# Editing a nanobody against a pyridoxamine 5'-phosphate oxidase domain protein

The target was a pyridoxamine 5'-phosphate oxidase N-terminal domain-containing protein from Actinomycetes, or possibly one domain of it.

Target sequence: MADDTYDPRTLIADSSLGILATIRANGLPQLSPVTTVYDRDADTVLVSMTAGRAKTVNLRRDPRAAVEFTSADGYTWATAEGAVTLTGPGTEPDGPEVDALVEYYRRGAGEHPDWDEYRSVMVSDRRVLMTLHIERVYGEKLR

Starting nanobody (VHH) sequence: QVQLQESGGGLVQAGGSLRLSCAASGNVLEYTSTGWYRQAPGKEREFVAAIFMFGITVYADSVKGRFTISRDNAKNTVYLQMNSLKPEDTAVYYCASDGAYYWGQGTQVTVSS

Residues are numbered sequentially along each chain, without an antibody numbering scheme. All structures and changes in binding were predicted, and none was measured.

In the starting complex, the binder's CDR1 lay against a largely helical patch, with Y31 among target Y118, V121 and M122. In CDR2, F52 and I56 rested on target L17, while M53 and F54 reached target T35 and Y104. In CDR3, D98 and Y101 met the positively charged target R53.

## CDR2 and CDR3, from target Y104 to K55

The first candidate, M53→E/D98→Q/G99→D, came out ahead of the starting design in the prediction. Binder E53 kept methionine's packing against target T35 and Y104 and added a hydrogen bond to Y104, while binder F54 gained contact with target Y105. Position 98 exchanged its salt bridge to target R53 for a backbone hydrogen bond. Binder D99, replacing a glycine with no lasting contact, formed salt bridges with target R53 and K55. Either new carboxylate may have helped, but their effects were not separated. All three edits entered the running best.

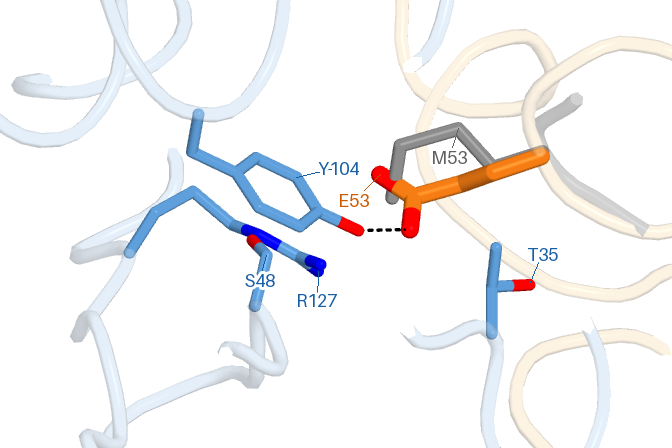
M53→E beside target T35, S48, Y104 and R127, with the old side chain gray, the new one orange and target residues blue. Dashes in these pictures mark polar contacts in a single prediction; the discussion ignores those that don't recur across predictions.

F52→Y/E53→L/D99→V was strongly disfavored by the calculation. Binder Y52 still lay on target L17 and P33, and L53 on target T35 and Y104, but the hydrogen bond to Y104 was gone. Binder V99 touched target P33 in place of the salt bridges. Nonpolar contact seemed a poor substitute for these polar interactions, though the tyrosine may also have cost something.

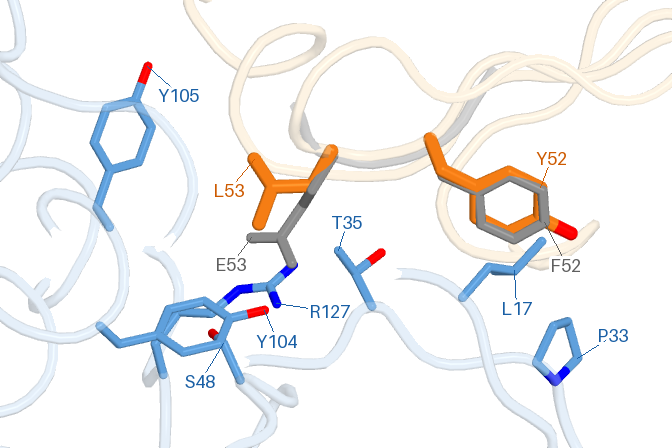
E53→L and F52→Y near target L17, P33, T35 and Y104.

## The aromatic contacts and their polar neighbors

With Y31→R, the nanobody was predicted to bind far more weakly than the running best. The tyrosine had packed against target Y118, V121 and M122, hydrogen-bonded to H112 and made a backbone hydrogen bond with R127. The variant could not be placed reliably, so its contacts were unknown. A flexible, charged side chain plausibly suited this largely nonpolar patch less than a ring did.

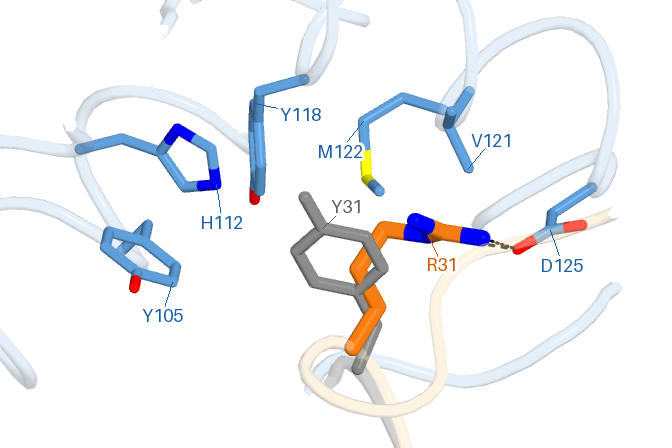
Y31→R among target H112, Y118, V121 and M122.

Y31→H/F54→S/D99→W came out far behind in the prediction. It shrank the ring at binder position 31, removed the ring at 54 and took away the charge that had paired with target R53 and K55. No dependable binding geometry emerged, and no single edit could be blamed.

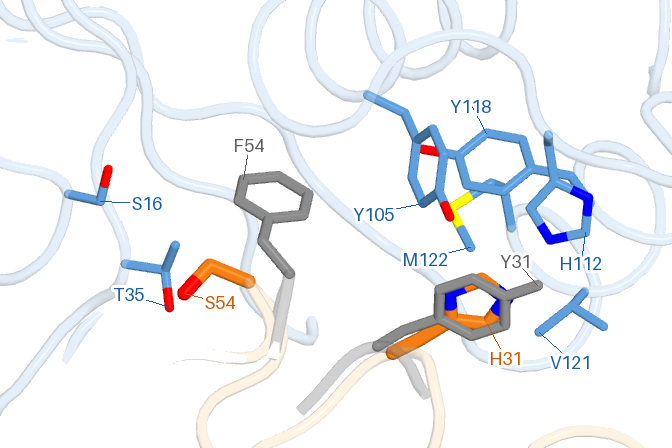
F54→S and Y31→H, laid onto the earlier design's pose, near target T35, Y105, H112 and Y118.

D99→W alone was predicted to be harmful. Tryptophan lay against target P33 and V34 instead of forming salt bridges, and binder F52 lost its own contact with target P33. The bulky ring may have competed with F52 for that surface. Because this setback was smaller than the preceding one, the edits at 31 and 54 had probably added harm between them.

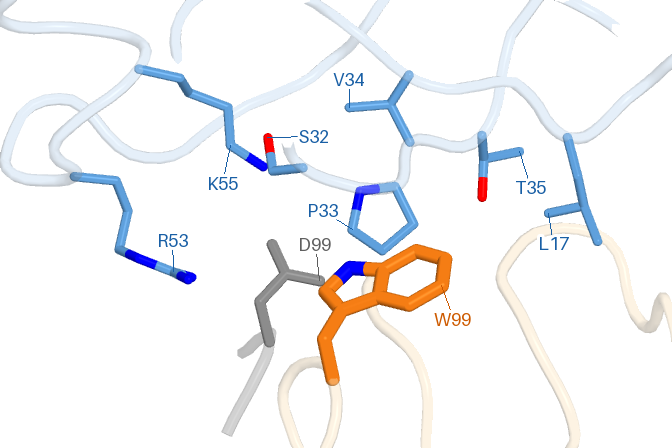
D99→W beside target P33, V34, R53 and K55.

The F54→V candidate was expected to be a much weaker binder. Phenylalanine had spanned target T35, V37, Y104, Y105, G108 and A109, whereas valine yielded no trustworthy placement. Small residues such as glycine and alanine can leave room on a helix for a broad ring, and valine was probably too short to fill it.

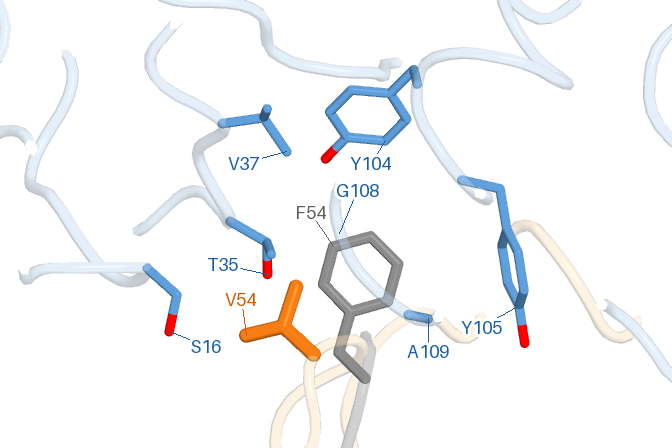
F54→V among target T35, V37, Y104, Y105, G108 and A109.

The calculation strongly disfavored E53→D. Aspartate kept the charge and both touched and hydrogen-bonded to target T35, but it lost all of glutamate's contact with target Y104. Since the two acids differ by just one methylene group, reach appeared to matter here, and charge alone was not enough.

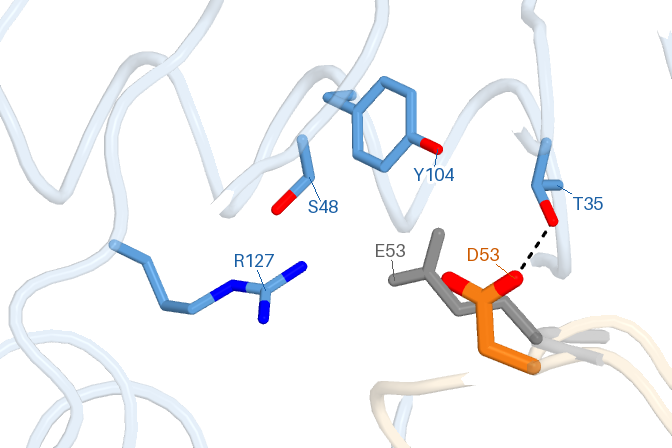
E53→D beside target T35, S48, Y104 and R127.

F52→I was predicted to bind much more weakly. Phenylalanine had rested on target L17 and P33, while isoleucine only grazed L17 and T35. Aromatic faces often stack well against proline, and a branched aliphatic group apparently could not reproduce that fit.

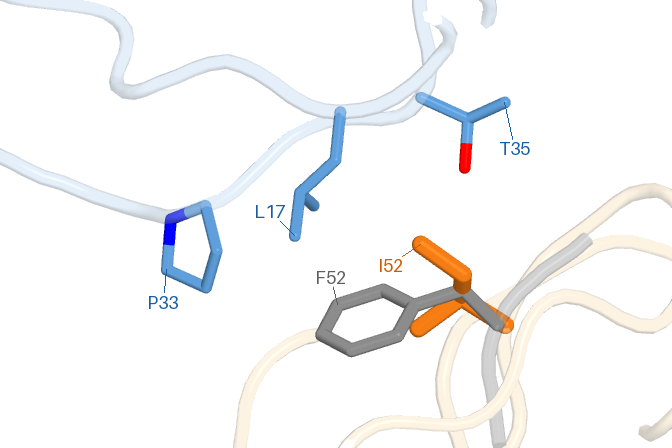
F52→I near target L17, P33 and T35.

F54→E fell far behind the running best in the prediction. The ring's broad contact from target T35 to A109 gave way to a model too uncertain to interpret. Burying a carboxylate without a countercharge is generally costly, but valine had also fared badly, so loss of the ring may have been enough.

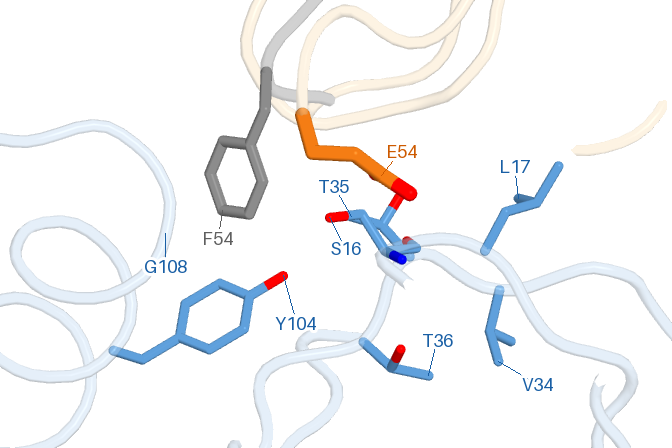
F54→E, laid onto the earlier design's pose, near target S16, T35, Y104 and G108.

## CDR1 and CDR2 along the target helices

E30→Y was predicted to be very harmful. Glutamate had hydrogen-bonded to target Y105 and H112. Tyrosine packed against both but bonded only to Y105, and binder Y31 gained a hydrogen bond to target E117. Losing the charge or the H112 bond may have mattered, though the contacts did not explain so large a drop.

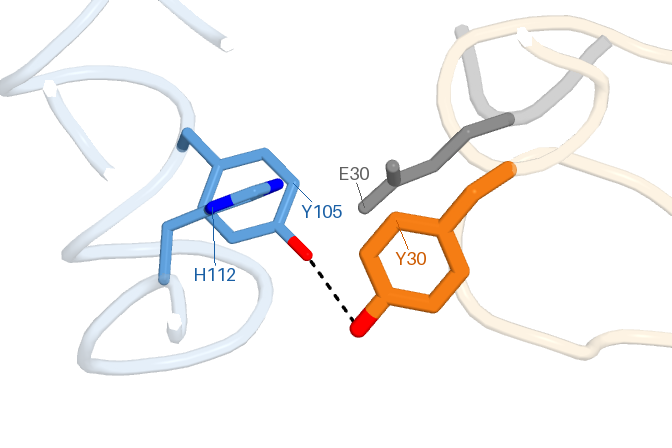
E30→Y beside target Y105 and H112.

V28→T was favored by the calculation. Valine had made no consistent contact, but threonine packed against target V121 and formed side-chain and backbone hydrogen bonds with target D125. Threonine has nearly the shape of valine, with a hydroxyl replacing a methyl, so it probably gave the aspartate a partner without adding bulk. The edit joined the running best.

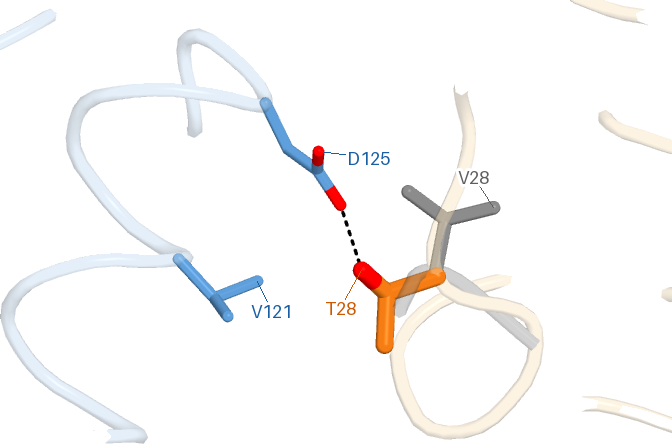
V28→T beside target V121 and D125.

E30→D/Y31→F/D99→N was expected to give a far weaker binder. In the running best, E30 bonded to target Y105, Y31 bonded to target H112, and D99 now paired only with target K55. The edits respectively shortened a side chain, removed a hydroxyl and neutralized a charge, and the complex could not be modelled with confidence. Each looked conservative, yet each altered a group that had been making a polar contact.

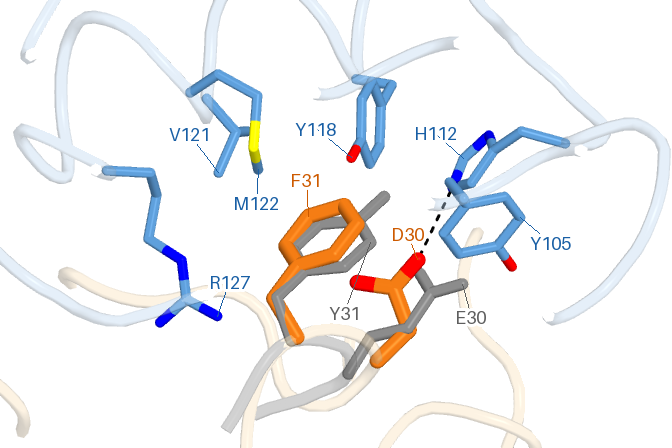
Y31→F and E30→D near target Y105, H112, Y118 and R127.

The prediction put F54→L far behind. Leucine retained contact with target T35 and G108 but lost V37, Y104, Y105 and A109. A new backbone hydrogen bond from binder E53 to target T35, and packing of binder Q98 on target R53, did not compensate. Together with valine and glutamate, this suggested that the site needed the breadth of a ring as well as nonpolar character.

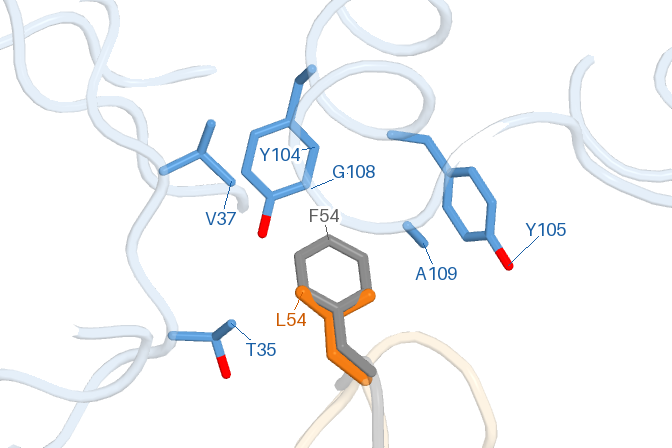
F54→L among target T35, V37, Y104, Y105, G108 and A109.

## CDR3 around target R53

With Q98→D, the design was predicted to bind more tightly. Glutamine had hydrogen-bonded to target R53. Aspartate packed against that arginine, formed a salt bridge with it and hydrogen-bonded to target T50. This restored the starting residue, now beside binder D99, and the likely benefit was that target R53 and K55 each had an acidic partner. The edit was carried forward, showing that a favored combination can contain a change worth undoing.

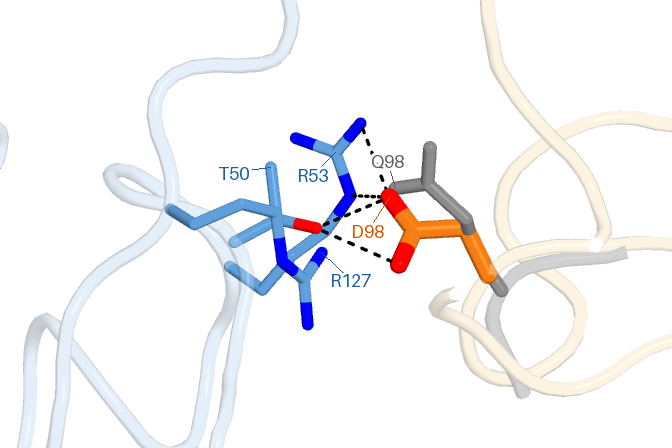
Q98→D beside target T50, R53 and R127.

Y102→R was disfavored by the calculation. Tyrosine had lain against target R53 and hydrogen-bonded to it, whereas arginine found no stable partner. The binder's acids also rearranged: D98 lost target T50 and gained K55, while D99 switched from target K55 to R127. The lost ring and the added positive charge may both have unsettled this network.

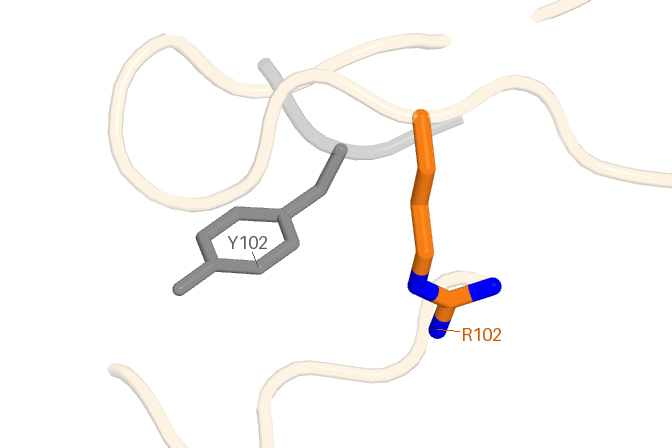
Y102→R, with the old binder laid onto the new pose and no target residue near enough to draw.

Y101→R came out behind in the prediction. Like tyrosine, the new arginine packed against target R53, but it brought two positive charges together, and binder Y102 lost its hold on R53. Repulsion was a likely cause.

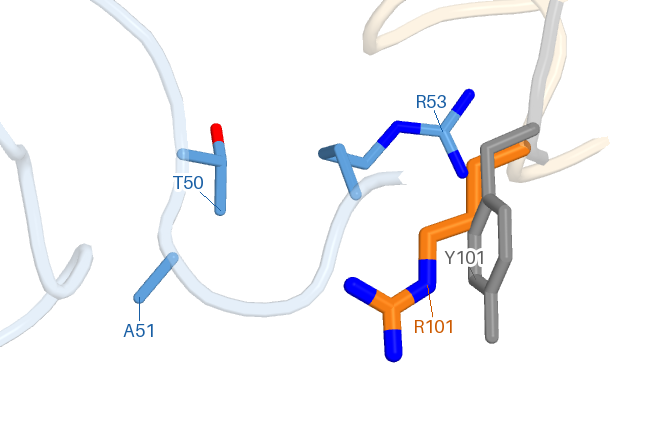
Y101→R near target T50, A51 and R53.

## Contacts across the loops

F52→M/E53→T/D99→N was predicted to be very harmful. Binder M52 still covered target L17 and P33 and added V34, but T53 hydrogen-bonded to target T35 and no longer reached Y104. Binder N99 replaced the salt bridge with hydrogen bonds to target K55 and the P33 backbone. The loss of Y104 echoed E53→D, although any of the edits could have contributed.

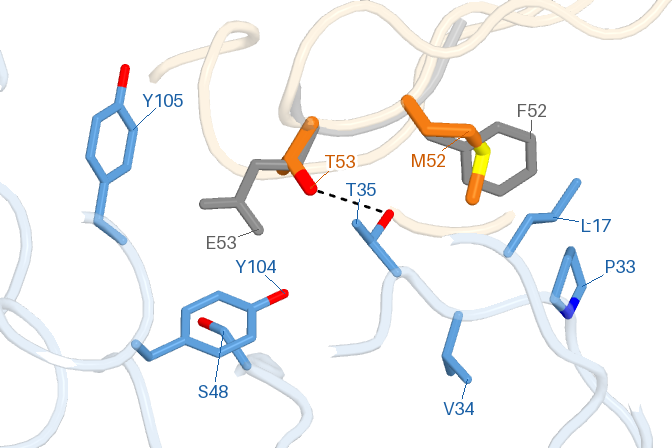
F52→M and E53→T near target L17, P33, V34, T35 and Y104.

The E30→G/E53→L/Y101→R candidate was expected to be a much weaker binder. Glycine removed a side chain that by then only brushed target Y105 and H112. Leucine again kept the packing but lost the hydrogen bond to target Y104, and binder R101 again sat near the like charge of target R53. Binder T28, though unedited, lost contact with target V121 and D125, so the harm may have been spread over all three loops.

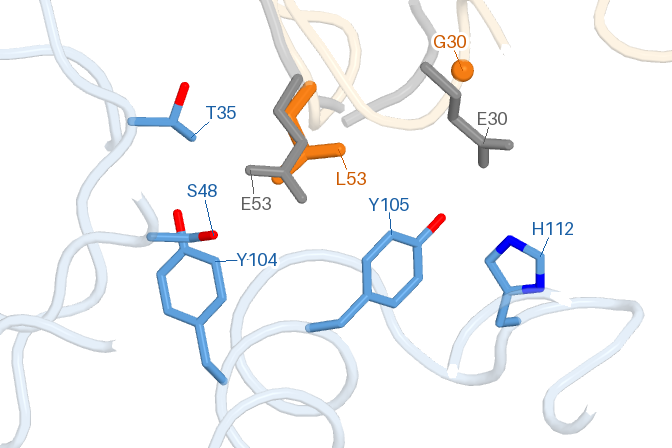
E53→L and E30→G near target T35, Y104, Y105 and H112.

## The whole interface

The overall best design carried V28→T/M53→E/G99→D, with position 98 back at its original aspartate. It was predicted to bind far more tightly than the start, and its interface was modelled with confidence.

Final sequence: QVQLQESGGGLVQAGGSLRLSCAASGNTLEYTSTGWYRQAPGKEREFVAAIFEFGITVYADSVKGRFTISRDNAKNTVYLQMNSLKPEDTAVYYCASDDAYYWGQGTQVTVSS

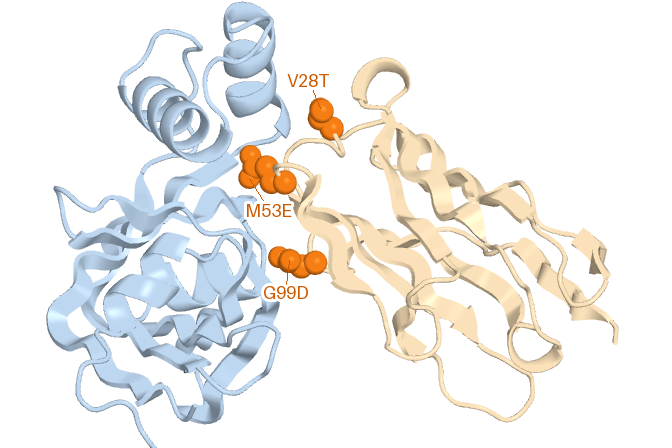
The final complex, with the target pale blue, the binder pale orange and side chains that differ from the start as orange spheres.

The predictions favored a binder built on aromatic side chains: Y31 against target Y118, V121 and M122, F52 on target L17 and P33, and F54 between target T35 and the helix bearing G108. Around these, they favored a small hydroxyl group at 28 for target D125 and a glutamate at 53, long enough to bond to target Y104. Glutamate at 30 was also best retained, for less clear reasons. In CDR3, they favored aspartates at 98 and 99 for target R53 and K55, with tyrosines at 101 and 102 against that same arginine.

The changes to avoid, by these predictions, were replacing the rings with smaller or charged groups, shortening binder E53, trading salt bridges for nonpolar bulk, and placing positive charge near target R53.